# A nanobody against a Kribbella bacteriocin

A loop tyrosine, just after a proline, is the landmark of this site on a lactococcin 972 family bacteriocin from Kribbella. Around it lie a glycine-rich strand and a short stretch of helix. The binder is a nanobody (VHH).

Target sequence, possibly one domain of the protein: MSTFRKSAALTGALAAGVLAVSLATTGIASAATVSGGWYSTSGACNQAGRNITGNPSSPYEGWSWSCPYVSSHNPHYHLVLSS

Starting nanobody: QVQLQESGGGLVQAGGSLRLSCAVSGITVSTAFSYWYRQAPGKQRELVAIIDPDGNTRYADSAKGRFTISRDNTKNTVYLQMDNLKPEDTAVYYCNALTPYGHYWGQGTQVTVSS

Backbone model:
């Protein structure tokens, strides 16, 4: 339950054209992954993901996110945003 | 109470350099996405550079190889080093920060590059 997918708008100027990763899908902008930082709890990480992707002014509005646990990093929860 | 204040703009001859600073208060820059945008007269605002919370950087094609975004976490400040400036770089430059709690803009600093 660490990943939420939404029907994200993968296009538009607000994606800032800065971050794009090709997914070899017809007529769709490339998926990109972006670090949103590190959090000490899964709850904090997921709340940050919801807030960044739910903010209408964010370039990441409508993106998915995940919060994998990474034992070799402190804090352990990595916010990863995906288009 | 979150404030972003740009400085370091001014008049410079083509080929010259400037370093812009964005002093930030009310949030911690190391946990934010930080951006520089610019807007020339009669044009839409365009992205110049990004630094994400992990410190990874990305640049617009027009800035690659000439501009460098960085930050100093102890001073809570974001920088844009601009080298080999061209008249086309003339614009108001804005810093911008995105956190889980808000999206914040500075007031801008004018950069004018004369030939």
């Amino acid at each position: 339950m660490s990943t939420f997918r939404k029907s994200a708008a993968l296009t538009g100027a607000l994606a800032a054209g800065v971050l794009a990763v090709s997914l070899a899908t017809t007529g769709i902008a490339s998926a990109a992954t972006v670090s949103g930082g590190w959090y000490s709890t899964s709850g904090a990480c997921n709340q940050a993901g919801r807030n960044i992707t739910g903010n209408p002014s964010s370039p990441y509005e409508g993106w998915s996110w995940s919060c994998p646990y990474v034992s070799s990093h402190n804090p352990h929860y990595h916010l990863v945003l995906s288009s | 109470q979150v404030q972003l204040q740009e400085s370091g703009g001014g008049l410079v001859q083509a080929g010259g350099s400037l370093r812009l600073s964005c002093a930030v208060s009310g949030i911690t820059v190391s946990t934010a996405f930080s951006y520089w945008y610019r807007q020339a007269p009669g044009k839409q605002r365009e992205l110049v550079a990004i630094i994400d919370p992990d410190g990874n950087t990305r640049y617009a094609d027009s800035a690659k190889g000439r501009f460098t975004i960085s930050r100093d976490n102890t001073k809570n400040t974001v920088y844009l080093q601009m080298d080999n400036l061209k008249p086309e770089d003339t614009a108001v430059y804005y810093c911008n920060a995105l956190t889980p709690y808000g999206h914040y803009w500075g007031q801008g600093t004018q950069v004018t590059v004369s030939s």

All structures and binding effects here are computed estimates that only experiments could confirm. Residues are numbered sequentially along each chain, without an antibody numbering scheme. Each step alters the current lead, the best design so far, and is judged against it.

## The strand and the tyrosine loop

Q: Characterise the effect of D54→T, in the binder's CDR2, on binding.

A: Unfavourable: predicted binding suffers. D54 hydrogen-bonds to the target's S35, W38 and H78, whereas the threonine variant has no reliable pose. A single hydroxyl probably cannot replace a carboxylate that serves three partners. D54 stays.

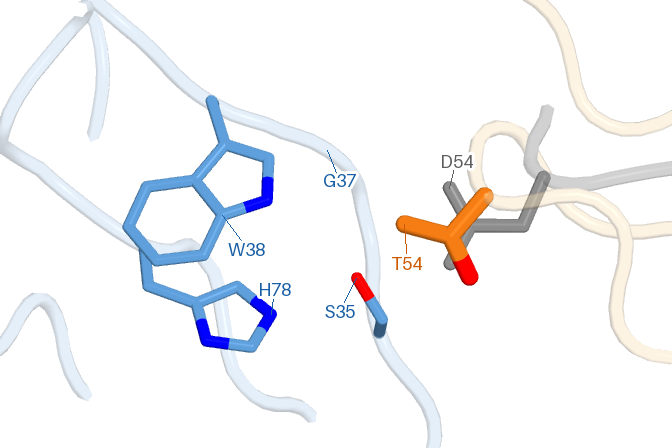
D54→T beside target S35, W38 and H78, with the old side chain gray, the new one orange and target residues blue. Each close-up shows one of several predicted models, with close polar atoms joined by dashes; only those that persist from model to model count as bonds in the text.

Q: Statement: Y35→N, in CDR1, would impair recognition of the target. True?

A: Not true; recognition is predicted to improve. The tyrosine rests against target P59, and the asparagine makes no lasting contact. However, the pose shifts and binder D52 gains a hydrogen bond to the backbone of target S35. Removing the ring may let the binder settle more comfortably. This variant becomes the current lead.

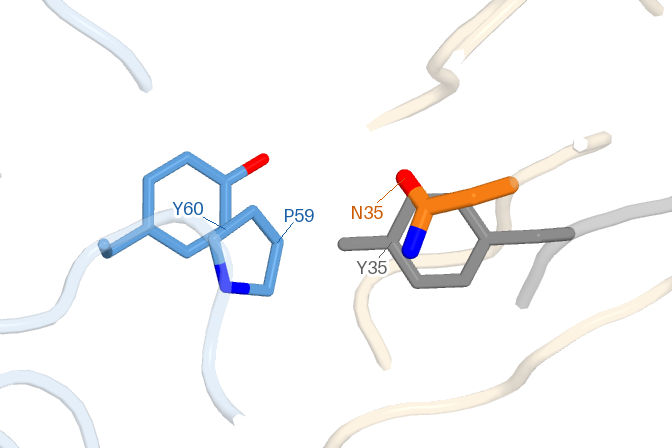
Y35→N with target P59 and Y60.

## The helix and the strand

Q: Does P100→K, in CDR3, disrupt association with the target?

A: Yes, predicted association is severely disrupted. The proline sits against A48 and I52 of the target helix, and its backbone hydrogen-bonds to target N51. With lysine, no convincing pose emerges. A flexible, charged residue plausibly loses both the nonpolar fit and the loop shape that proline provides. P100 stays.

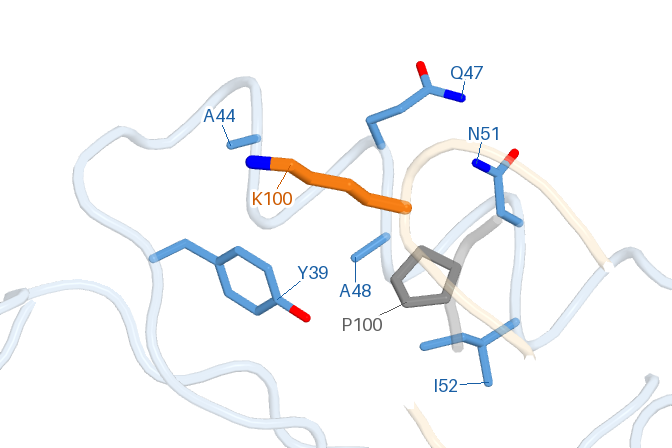
P100→K with target A48, N51 and I52.

Q: Characterise the effect of D52→W, in CDR2.

A: Strongly unfavourable: modelled binding falls sharply. D52 lies against target S35 and hydrogen-bonds to its backbone, while the tryptophan variant cannot be placed with confidence. An indole cannot accept that bond and is probably too large here. D52 stays.

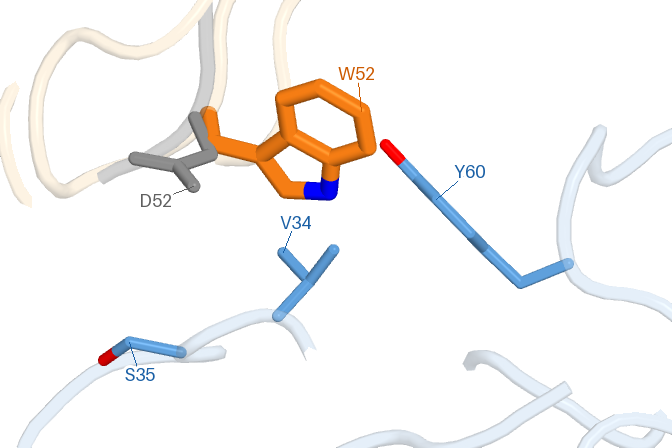
D52→W with target V34, S35 and Y60.

Q: Statement: T28→S + A32→T + P53→L would impair recognition. True?

A: True, predicted recognition is greatly impaired. The two CDR1 positions make no steady target contact before or after. In CDR2, L53 keeps the proline's contacts with target G36 and G37 and adds a backbone-to-backbone hydrogen bond with target S35. Binder D52 and R58 also gain contacts, with target V34 and A32 respectively. These gains do not explain the result, and no single change can be blamed. All three are dropped.

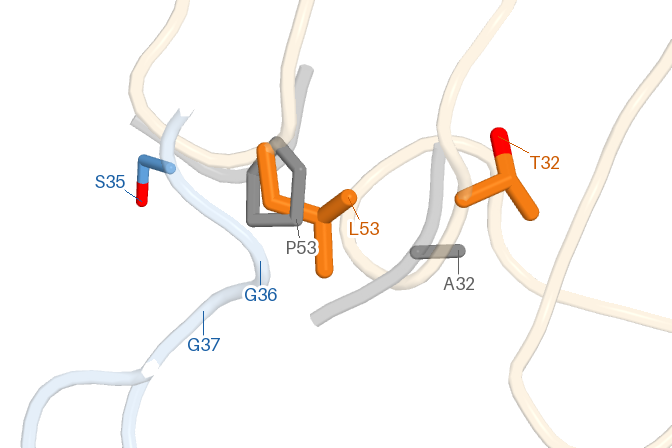
P53→L and A32→T with target S35, G36 and G37.

Q: Does D54→Y disrupt association?

A: Yes, computed association is badly disrupted. The aspartate's bonds to target S35, W38 and H78 give way to an uncertain pose. Tyrosine has a hydroxyl, but on a bulky ring that likely holds it too far out for these partners. The current lead stands.

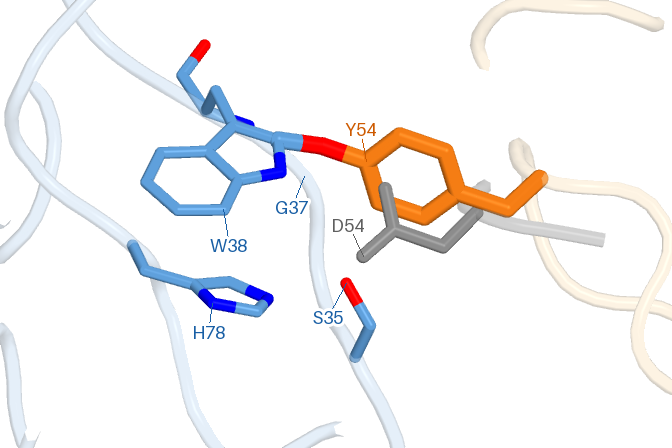
D54→Y with target S35, W38 and H78.

Q: Characterise the effect of D54→R.

A: Strongly unfavourable: expected binding drops steeply, and no dependable pose is found. Arginine is long, positive and a hydrogen-bond donor. Target S35, W38 and H78 can all donate bonds themselves, so they presumably want a short acceptor. The change is rejected.

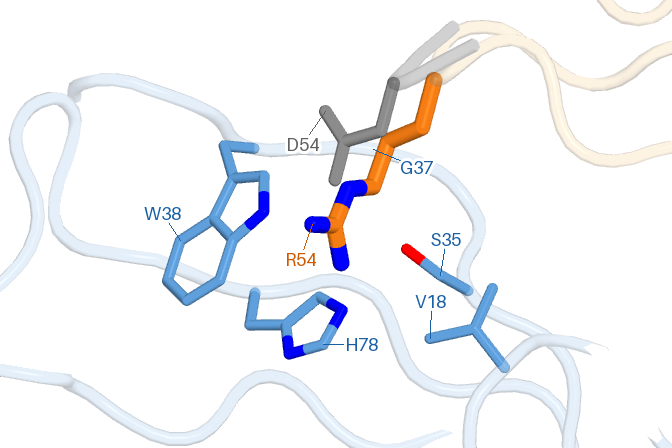
D54→R with target S35, W38 and H78.

## Around the tyrosine loop

Q: Statement: L98→V, in CDR3, would impair recognition. True?

A: True, predicted recognition is impaired. Leucine touches target S58 and Y60, while the shorter valine touches P59 and Y60 in a shifted pose. Binder N35 gains a hydrogen bond to target Y60, and framework L47 meets target I28. The contacts offer no clear reason for the decline. The current lead keeps L98.

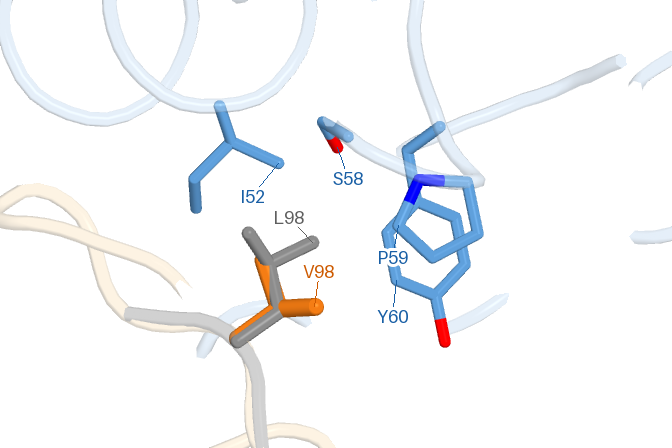
L98→V with target S58, P59 and Y60, the old binder superimposed on the new pose.

Q: Does F33→V + S34→T + L98→V disrupt association?

A: No, association is predicted to be promoted. In CDR1, F33 spreads over target V34, S35, G36, I52, Y60 and L81, whereas V33 touches only V34 and Y60. Binder position 34 has no steady contact either way. V98 exchanges target S58 for I52 and P59 while keeping Y60. The pose shifts, binder N35 bonds to target Y60, and binder H103 loses its hydrogen bond to target S57.

Since L98→V alone is unfavourable, the gain depends on one or both CDR1 changes, whose effects are not separated. Two smaller side chains may fit around target Y60 better together. All three changes enter the current lead.

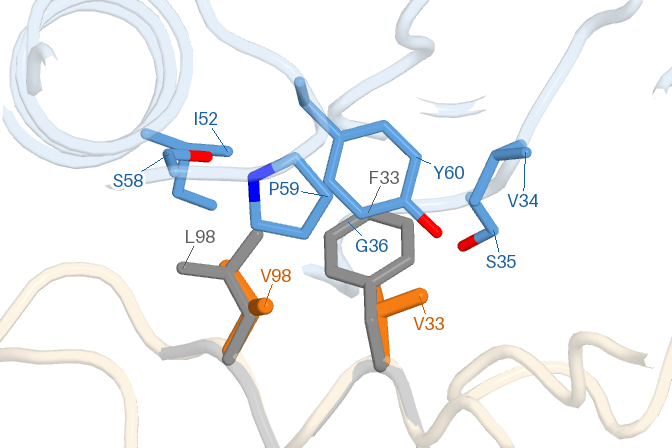
F33→V and L98→V with target V34, I52, P59 and Y60, the old binder superimposed on the new pose.

## Contacts along the strand and helix

Q: Characterise the effect of D54→Q.

A: Strongly unfavourable: predicted binding suffers greatly. Glutamine only grazes target S35, W38 and H78, all of which aspartate hydrogen-bonds. It is polar, but longer and uncharged. Together with threonine, tyrosine and arginine, it suggests that this position needs aspartate's short reach, its charge, or both. D54 remains.

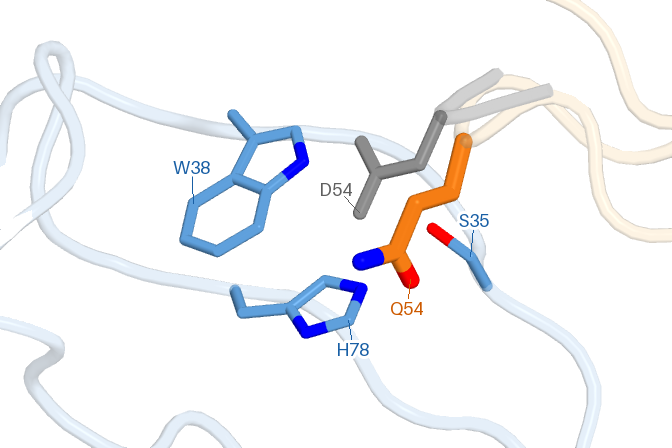
D54→Q with target S35, W38 and H78.

Q: Statement: D52→N would impair recognition. True?

A: True, modelled recognition is heavily impaired. Asparagine nearly matches the shape of the aspartate that bonds to the backbone of target S35, yet it yields no trustworthy pose. Bulk therefore cannot be the whole explanation at this position, and the carboxylate itself seems to matter. D52 remains.

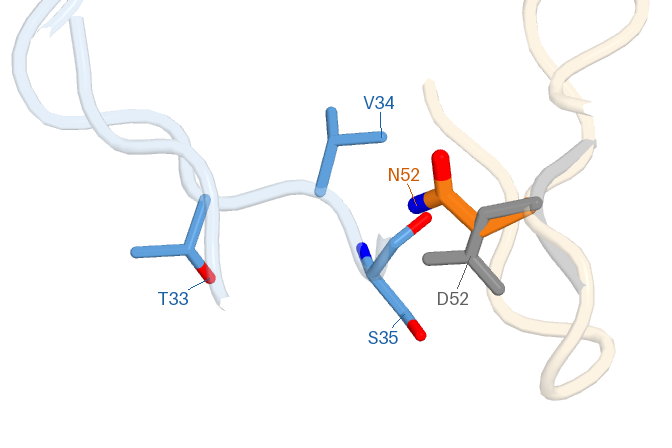
D52→N with target T33, V34 and S35, the variant overlaid on the earlier pose.

Q: Does P100→D disrupt association?

A: Yes, predicted association is severely disrupted, and the pose becomes uncertain. Aspartate replaces the ring that lies on target A48 and I52 and whose backbone bonds to N51. With both charges faring poorly, the likely need is a nonpolar surface, a rigid backbone, or both. P100 remains.

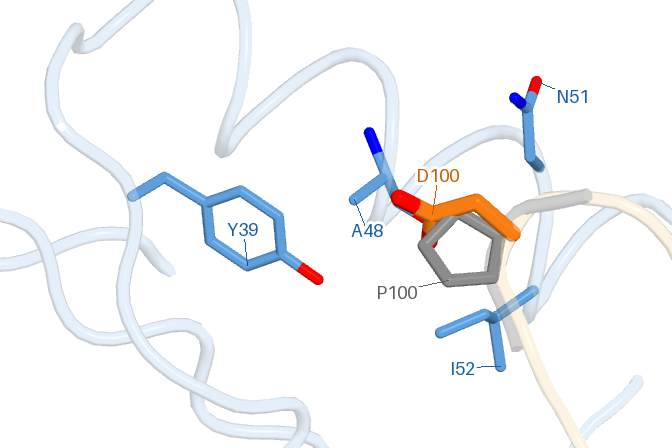
P100→D with target A48, N51 and I52, the variant overlaid on the earlier pose.

## The tyrosine loop and its neighbours

Q: Characterise the effect of V33→Y.

A: Strongly unfavourable: computed binding is much weaker. Valine fits against target V34 and Y60, but tyrosine gives no credible pose. Earlier leads accommodate phenylalanine here, so the trouble may be the added hydroxyl, or a shifted pose with less room for a ring. V33 stays.

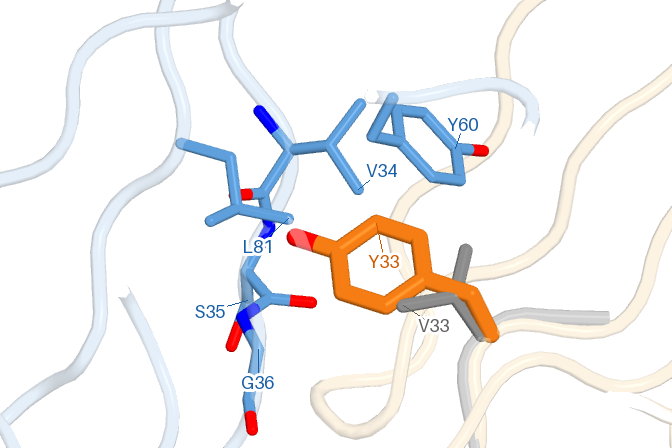
V33→Y with target V34, G36 and Y60, the variant overlaid on the earlier pose.

Q: Statement: N35→Y would impair recognition. True?

A: True, recognition is expected to be far poorer. Restoring the starting tyrosine removes the asparagine that now hydrogen-bonds to target Y60, and no reliable pose results. The ring probably crowds the target loop, consistent with the earlier gain from removing it. N35 stays.

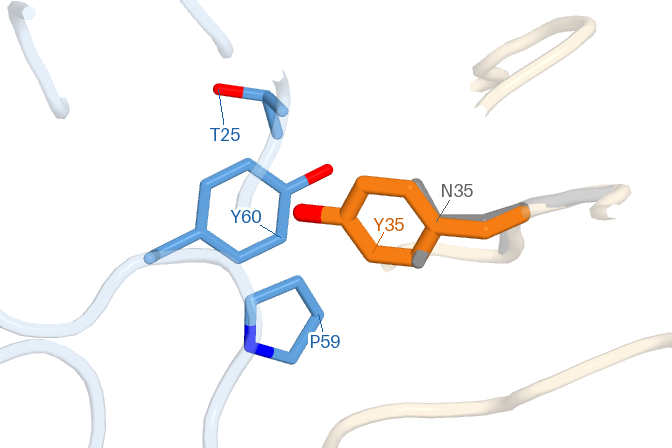
N35→Y with target P59 and Y60, the variant overlaid on the earlier pose.

Q: Does V33→F + N35→Y + H103→F disrupt association?

A: Yes, predicted association is badly disrupted. In the current lead, V33 touches target V34 and Y60, N35 bonds to Y60, and H103 in CDR3 leans on target S57. The variant cannot be confidently positioned. N35→Y is very damaging alone and could account for this, so the step says little about either phenylalanine. None of the changes is kept.

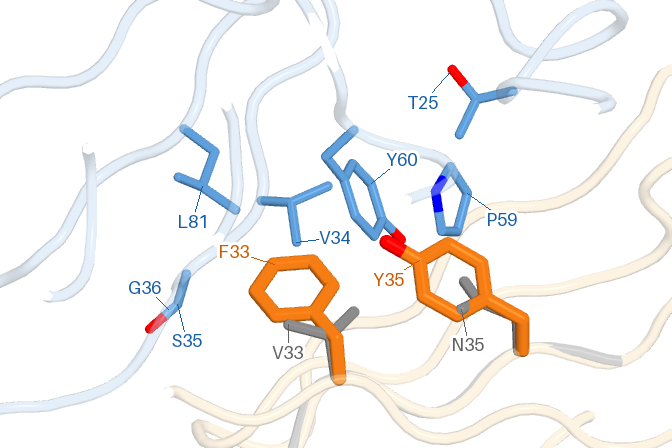
V33→F and N35→Y with target V34, P59 and Y60, the variant overlaid on the earlier pose.

Q: Characterise the effect of H103→F alone.

A: Favourable: predicted binding improves. Histidine, no longer hydrogen-bonded, merely touches target S57. Phenylalanine covers target I52, N55, S57 and S58, and binder P100 gains contact with target Y39. A larger, less polar ring seems to suit the junction of helix and loop, a benefit hidden in the previous combination. The change joins the current lead.

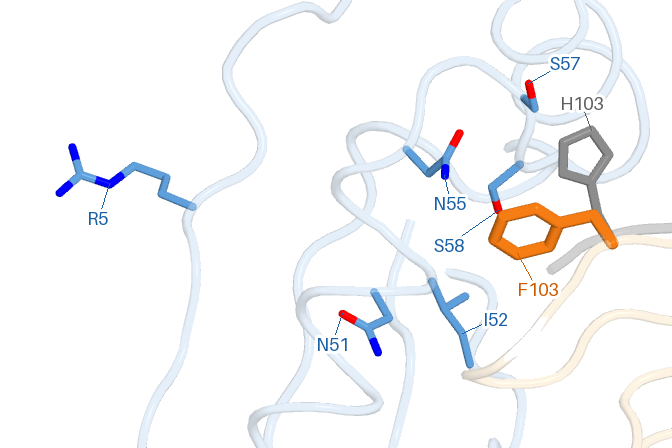
H103→F with target I52, N55, S57 and S58.

## What this target wants

The best design carries F33→V + S34→T + Y35→N + L98→V + H103→F. It is predicted to bind far better than the starting nanobody, and its interface is modelled with confidence.

Final nanobody: QVQLQESGGGLVQAGGSLRLSCAVSGITVSTAVTNWYRQAPGKQRELVAIIDPDGNTRYADSAKGRFTISRDNTKNTVYLQMDNLKPEDTAVYYCNAVTPYGFYWGQGTQVTVSS

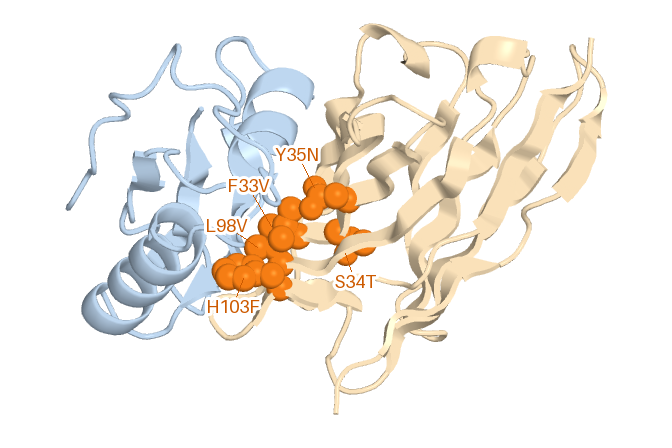
The whole final complex, with the target pale blue, the binder pale orange and side chains that differ from the start as orange spheres.

Along the strand, the predictions favor two binder aspartates: D52 for the backbone of target S35, and D54 for target S35, W38 and H78. Binder P53 lies between them, against target S35 and G37. Nearby, binder R58 hydrogen-bonds to target T33, and binder L47 and I50 cover target I28, though these three positions are untested.

Around target Y60, the predictions favor compact side chains: a polar N35 to make the hydrogen bond, and nonpolar V33 and V98, adopted together with T34. Against the helix they favor the binder's rigid P100, with aromatic F103 where helix meets loop.

They disfavor replacing either aspartate, even with a similar amide, as well as a charge at binder position 100, tyrosine at 33 or 35, and shortening L98 on its own. Extra contacts alone do not guarantee better predicted binding.